# Minibinder swaps against a DUF3052 family protein

The target was a DUF3052 family protein from the Terrabacteria group, possibly a single domain of it.

Target sequence: MTAARDDRPSTRPLLDKLGVRPGMRVAVVGGFREDFLVLLRGRAAEVIDDPAGCDILLFAPEDRTELARVASLAASLRHDAALWIVRPRGSSAIGERETLAAGLEAGLVDVKVVHFSETHSAAKFVVRRRDR

Starting minibinder: QEELDEFYDSRFYRRGDGYYYYNPNYGGSYEFYIYPEPDGRYRLRIPVPYDDDDYRIRYYYVTREELERLLRQ

Structure prediction before any mutation:
């Protein structure tokens, strides 16, 4: 009997939270660890460099100035794609309010926030339904 | 009718420069954001916990009077 381990998982798998399914094209921009990239390929996602044509764009800004890239990244997305902005928690340089502002200014709306890792959270942005 | 109905067990309040709501079913208090809209209403961006450390974001639009009533508790 495994009741203590199976009564409720403490976290869902990260790729399930991010909505990564087999066969999806996932664009990555910014500093992602190799073990995460291996995880993506193990889910049979196609990891690409070009945001055009992706189903999911993962963006990890390394500093506040990289938040300026959100507008151009968002403009390259299909209207049914999602942008995840992966930021360090507790960073004074890349705060939650600044990240939200960048997404909103780019014409997107945030819909959820997930625990990405011990050091990072990820916020999901989508094109507003009115603009689709 | 769909306005804030899911928050009927919540108490909304201001503390310092921030706005918060407390809900015992969510295990505590969470900060929400208020944005003025051009039509004089306010957009509330409210995080709702749904799984461990994860949050779903809800947006609600309220009048100034509704916002004042909400925070008067």
């Amino acid at each position: 009997m495994t009741a203590a381990r199976d009564d409720r998982p403490s976290t869902r798998p990260l790729l399930d939270k991010l909505g990564v399914r087999p066969g999806m094209r996932v664009a990555v921009v910014g500093g992602f660890r190799e073990d995460f990239l291996v995880l993506l390929r193990g889910r049979a996602a196609e990891v690409i460099d070009d945001p055009a044509g992706c189903d999911i764009l993962l963006f990890a800004p390394e500093d506040r100035t990289e938040l300026a890239r959100v507008a151009s990244l968002a403009a390259s997305l299909r209207h049914d794609a999602a942008l995840w902005i992966v930021r360090p928690r507790g960073s004074s340089a890349i705060g939650e309010r600044e990240t939200l502002a960048a997404g909103l200014e780019a014409g997107l709306v945030d819909v959820k926030v997930v625990h990405f890792s011990e050091t990072h959270s990820a916020a999901k942005f989508v094109v507003r339904r009115r603009d689709r | 009718q769909e306005e804030l109905d899911e928050f009927y067990d919540s108490r909304f309040y201001r503390r310092g420069d921030g706005y918060y709501y407390y809900n015992p079913n969510y295990g505590g208090s969470y900060e929400f954001y208020i944005y003025p809209e051009p039509d004089g209403r306010y957009r509330l961006r409210i995080p709702v916990p749904y799984d461990d450390d994860d949050y779903r974001i809800r947006y609600y639009y309220v009048t100034r009077e509704e916002l004042e009533r909400l925070l008067r508790q």

A prediction model supplied every structure and judged every outcome; nothing was measured in the lab.

## Contacts with the target's helix and Asp110

The binder swap p.Tyr35Leu was predicted to boost binding. Tyr35, on strand 4, had grazed target Leu100, whereas leucine grazed target Leu104, and binder Tyr33 gained packing against target Glu96. The smaller side chain may have let its neighbor settle against the helix. This mutant became the incumbent, the design on which further swaps were made and against which they were judged.

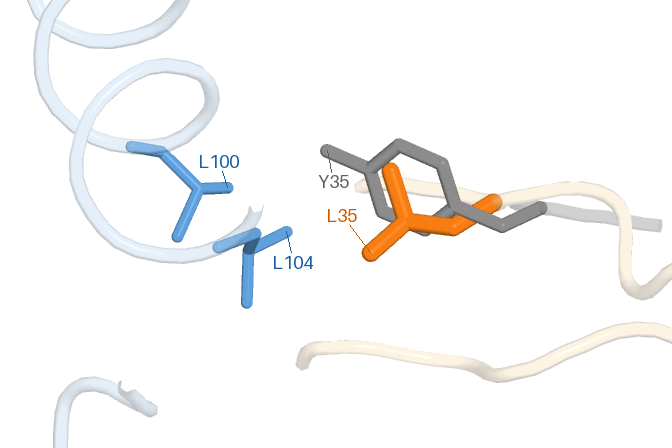
Binder swap p.Tyr35Leu, with the old side chain in gray, the new one in orange and target Leu100 and Leu104 in blue. Throughout, dashed lines are the polar contacts of just the one model drawn; only those that persist from model to model count as bonds in the text.

With p.Tyr33Glu, the design was far less likely to bind, by the model. The strand 4 tyrosine had rested against target Glu96, Arg97 and Leu100 and hydrogen-bonded to Glu96; glutamate only skimmed Arg97 and Leu100. Binder Arg45 also lost its salt bridge to Glu96. Removing the ring and placing an acid near another acid probably both contributed.

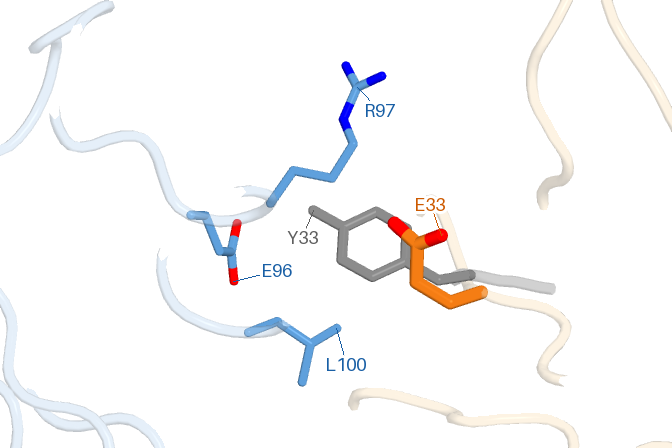
Swap p.Tyr33Glu beside target Glu96, Arg97 and Leu100.

On strand 6, p.Tyr59Arg was computed to be unfavorable. Tyrosine's hydrogen bond to target Asp110 gave way to one with that residue's backbone, along with packing against target Val109. Despite its complementary charge, arginine formed no salt bridge with the aspartate, so it may have had the wrong geometry for this spot.

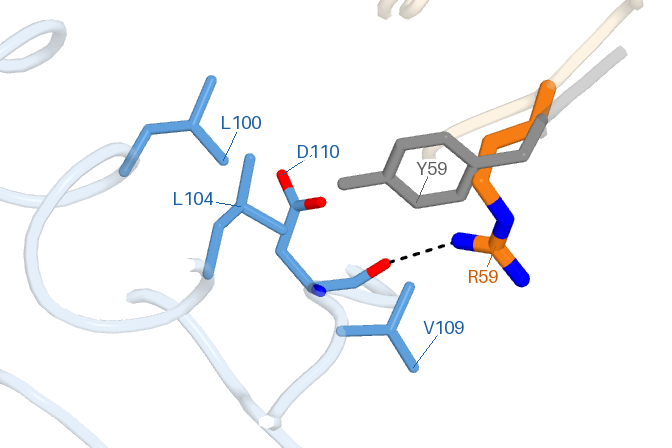
Swap p.Tyr59Arg with target Leu100, Leu104, Val109 and Asp110.

The mutant p.Tyr26Glu + p.Arg45Pro + p.Asp53Tyr was expected to hurt binding severely, and the model could not place it reliably. In the incumbent, Arg45 on strand 5 had formed salt bridges with target Glu96 and Asp110 while lying against Leu100. Of the two binder loop residues, Asp53 had touched target His115 and Tyr26 had lacked a lasting contact. Proline would remove the bridges and could distort the strand, but its effect was not isolated.

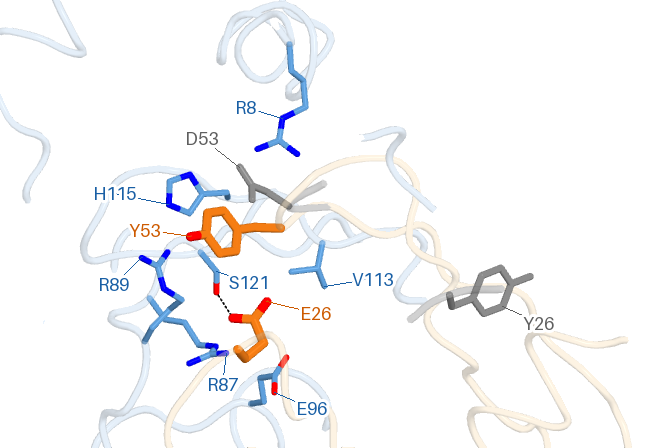
Swaps p.Asp53Tyr and p.Tyr26Glu, with target residues including Arg8, Val113 and His115.

Binding was predicted to diminish with p.Tyr59Phe. Without the hydroxyl, the hydrogen bond to target Asp110 disappeared, and the ring made only glancing contact with target Val109 and Asp110. Together with the arginine mutant, this suggested that the site favored a hydrogen-bond donor held out on a rigid ring.

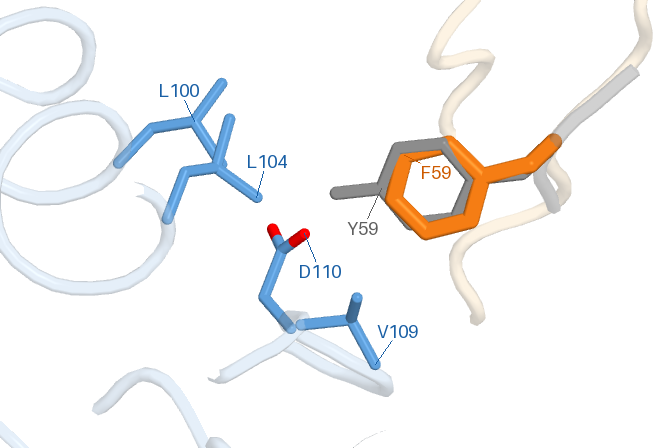
Swap p.Tyr59Phe near target Val109 and Asp110.

## The strand pairing and its flanks

The combination p.Glu31Val + p.Arg45Tyr + p.Asp54Thr was computed to be strongly unfavorable and gave no dependable binding mode. It removed charges from strands 3, 5 and 6: binder Glu31 had paired with target Arg97, binder Arg45 with target Glu96 and Asp110, and binder Asp54 with target Lys17. Lost charge complementarity was a plausible cause, though no single swap could be blamed.

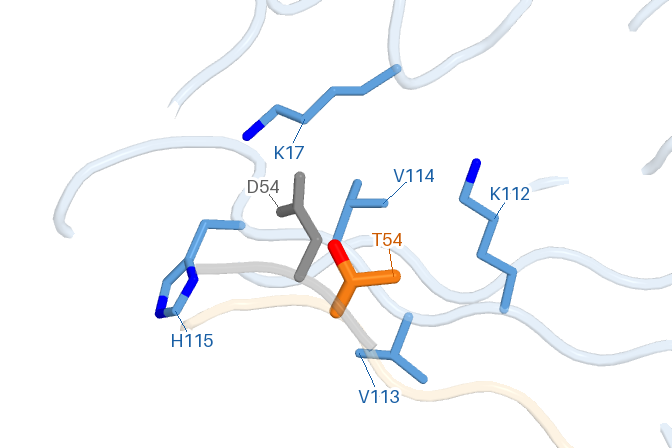
Swap p.Asp54Thr with target Lys17, Val114 and His115.

By the model, p.Pro49Gly + p.Tyr50His + p.Ile57Lys was much less likely to bind, and its position on the target was uncertain. On strand 5, Pro49 had made no persistent contact and Tyr50 only faint ones. Ile57 on strand 6 had paired backbone to backbone with target Val111 and nestled against Asp110, Val111 and Lys112. A lysine beside target Lys112 may have been repelled, although glycine could also have loosened the binder's fold.

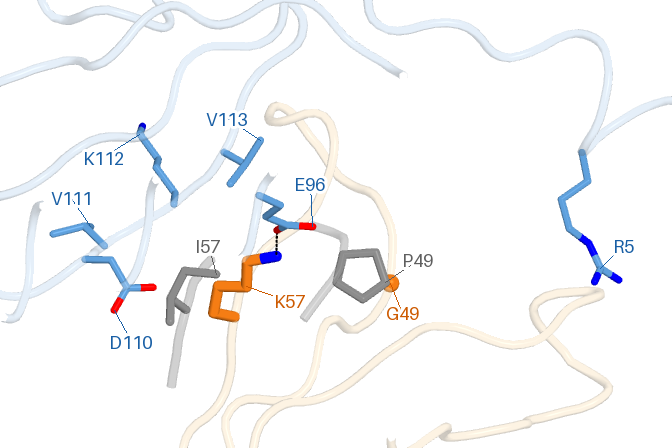
Swaps p.Ile57Lys and p.Pro49Gly, with target residues including Asp110, Val111 and Lys112.

The mutant p.Glu3Asn + p.Tyr33Phe + p.Tyr55Phe was expected to help binding and became the incumbent. Binder Phe33 gave up the hydrogen bond to target Glu96 but still covered Glu96, Arg97 and Leu100, suggesting that the ring mattered more than the hydroxyl. Binder Phe55 kept the backbone pairing and packing with target Val113, and loop residue 3 had no lasting contact in either form. These contacts did not reveal the source of the gain.

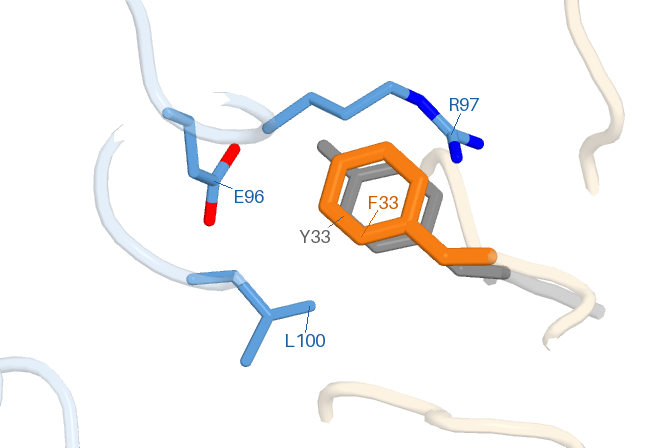
Swap p.Tyr33Phe against target Glu96, Arg97 and Leu100.

The strand 4 swap p.Glu37Leu was predicted to diminish binding sharply, leaving no trustworthy placement. Glu37 had made no steady contact with the target, so the contacts did not explain the result.

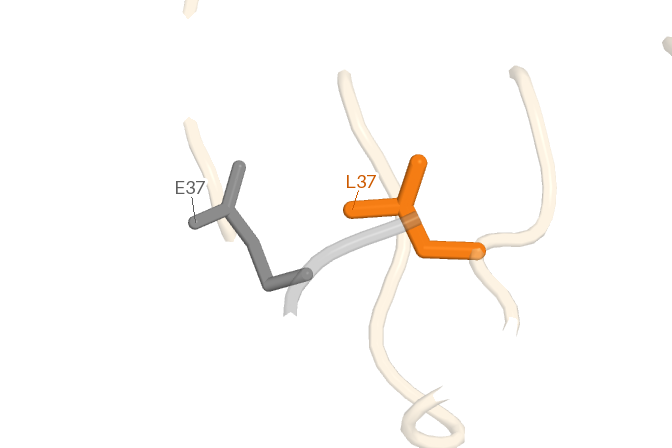
Swap p.Glu37Leu overlaid on the incumbent's pose, with no target residue near enough to draw.

Three adjacent strand 6 swaps, p.Asp54Asn + p.Phe55Leu + p.Arg56Ser, were computed to be highly unfavorable. Asn54 kept the hydrogen bond to the backbone of target His115 but lost the salt bridge and packing with target Lys17, while binder Asp53 lost its hydrogen bond to His115. Leu55 and Ser56 retained their predecessors' contacts. The missing charge was a likely contributor, though losing the ring at position 55 may also have mattered.

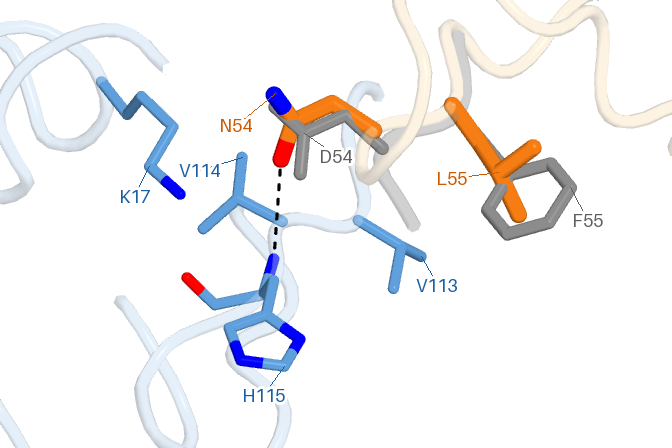
Swaps p.Asp54Asn and p.Phe55Leu with target Lys17, Val113, Val114 and His115.

A design carrying p.Arg43Gln + p.Arg45Ser + p.Asp52Ala was far less likely to bind according to the model, which found no convincing pose. Binder Arg43 had sat near the like charge of target Arg128, and binder Asp52 had brushed target Arg8 and Thr11. Any relief of repulsion was apparently outweighed, perhaps by the loss of Arg45's salt bridges to target Glu96 and Asp110.

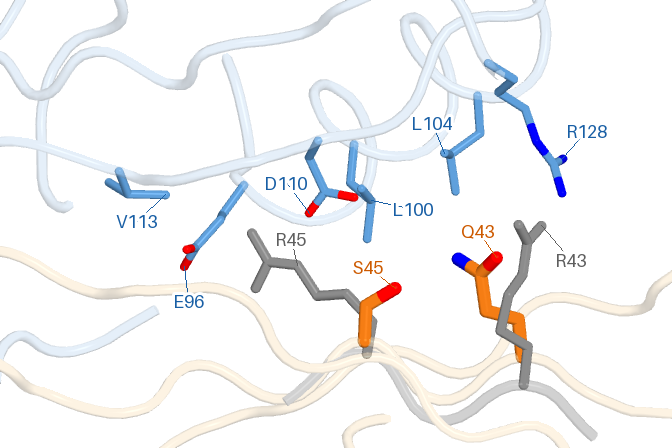
Swaps p.Arg45Ser and p.Arg43Gln with target Glu96, Leu100, Asp110 and Arg128.

On its own, p.Phe55Met was expected to hurt binding. Methionine preserved the backbone hydrogen bond with target Val113 but no longer packed against it. A flat ring, whether tyrosine or phenylalanine, seemed to cover this valine better than a flexible chain did.

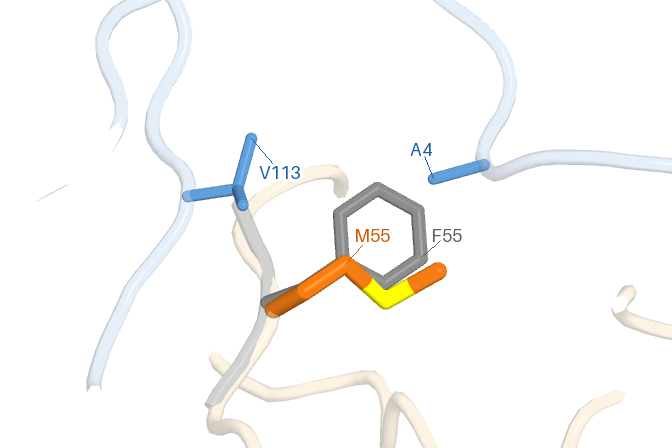
Swap p.Phe55Met with target Ala4 and Val113.

## Around target Arg97 and Leu100

The strand 2 swap p.Gly18Asp left predicted binding about the same and was not kept. Aspartate formed a salt bridge with target Arg97, where glycine had made no regular contact. The cost of stripping water from the charges may have offset their attraction.

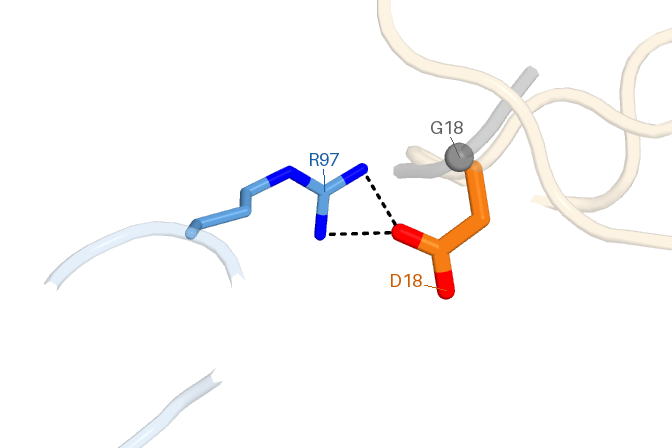
Swap p.Gly18Asp beside target Arg97.

The mutant p.Ile34Val + p.Leu35Phe + p.Tyr50Ile was computed to be unfavorable. Binder position 34 lost a light touch on target Arg97, Phe35 leaned on target Leu100, and Ile50 stayed marginal, near target Arg12 and Lys112. The result fitted the earlier preference for leucine over a ring at position 35, but either companion swap could have been responsible.

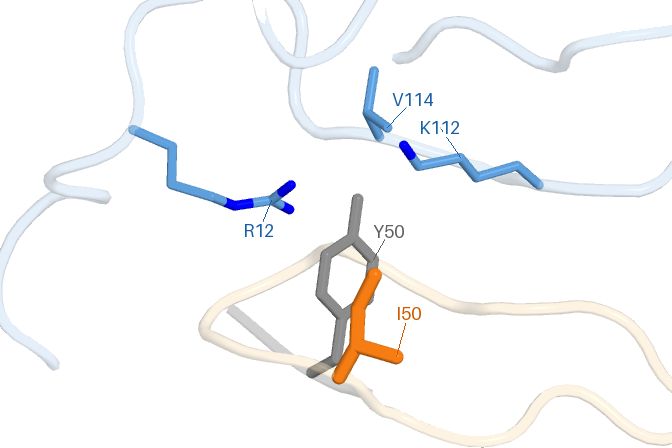
Swap p.Tyr50Ile with target Arg12, Lys112 and Val114.

## Around target Lys112 and the N-terminal loop

Binding was predicted to diminish greatly with p.Ile57Tyr. Tyrosine kept the backbone bond to target Val111 and the packing from Asp110 to Val113, and added a hydrogen bond to target Glu96. However, binder Arg56 came close to the like charge of target Lys112, and binder Asp53 stopped packing against target His115. The bulkier ring may have shifted the paired strands.

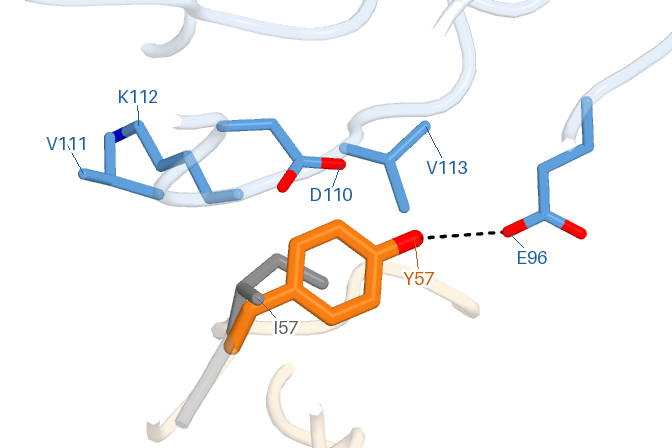
Swap p.Ile57Tyr with target Glu96 and Asp110 through Val113.

With p.Arg56Asp, the design was about as likely to bind as the incumbent, by the model, and the swap was not kept. A slight contact with target Val111 was replaced by a salt bridge to target Lys112. Binder Asp53 meanwhile lost its hydrogen bond to target His115, so the changes may have canceled out.

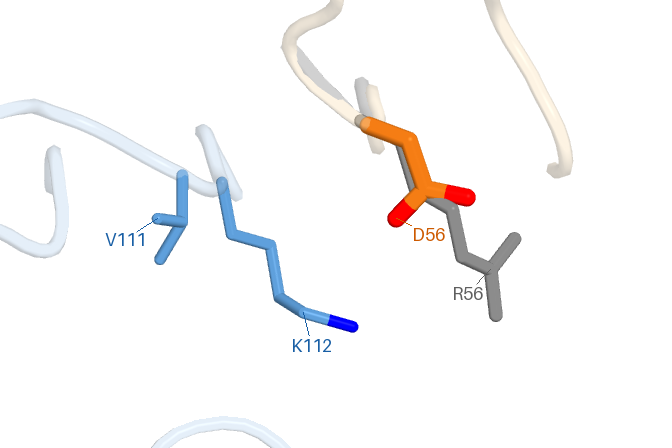
Swap p.Arg56Asp beside target Val111 and Lys112.

The combination p.Gly28Lys + p.Asp51Thr + p.Asp54Glu was computed to be favorable and became the incumbent. The longer Glu54 traded the salt bridge with target Lys17 and the bond to the His115 backbone for bridges to target Arg12 and Lys112, while still lying against Lys17 and Val114. Binder Tyr50 gained a hydrogen bond to Lys112, and binder Asp52 paired backbones with target Ser10, although binder Asp53 lost a hydrogen bond to His115. Thr51 only skimmed target Pro9 and Ser10, and Lys28 made no stable contact. Glutamate's reach was a plausible explanation, but it was not tested alone.

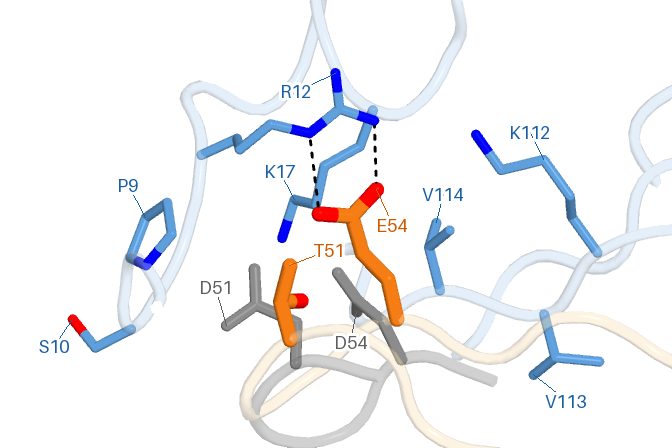
Swaps p.Asp54Glu and p.Asp51Thr with target Pro9, Ser10, Arg12, Lys17 and Lys112.

## The whole interface

That mutant was the best design overall. By the model, it was far more likely to bind than the starting minibinder, and its interface was predicted with confidence. It carried p.Glu3Asn + p.Gly28Lys + p.Tyr33Phe + p.Tyr35Leu + p.Asp51Thr + p.Asp54Glu + p.Tyr55Phe.

Final minibinder: QENLDEFYDSRFYRRGDGYYYYNPNYGKSYEFFILPEPDGRYRLRIPVPYTDDEFRIRYYYVTREELERLLRQ

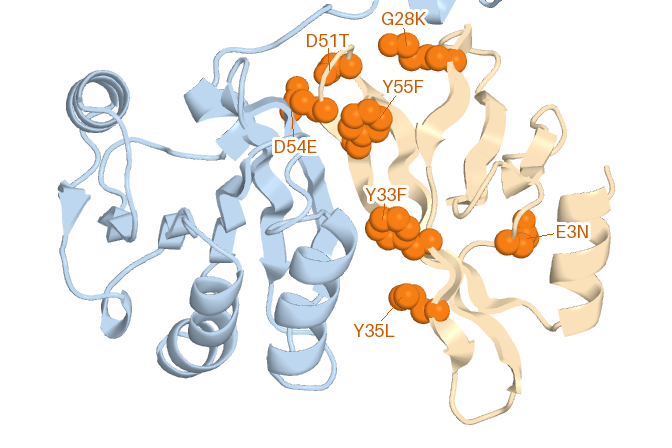
The final complex, with the target in pale blue, the binder in pale orange and side chains that differ from the start as orange spheres.

The predictions favored a binder strand paired with target Val111 and Val113, carrying an aromatic ring at position 55, isoleucine at 57 and a tyrosine at 59 to reach target Asp110. Over the target's helix, they favored a ring at binder position 33, leucine at 35 and, judging only from combined swaps, arginine at 45 to bridge target Glu96 and Asp110. The target's basic Arg12, Lys17 and Lys112 were best met by a design with acids at binder positions 53 and 54.

The single swaps to avoid were those that put an acid at binder position 33, a bulky ring at 57 or methionine at 55, removed the hydroxyl at 59, or replaced the outlying Glu37 with leucine. Extra salt bridges from positions 18 and 56 brought no predicted gain.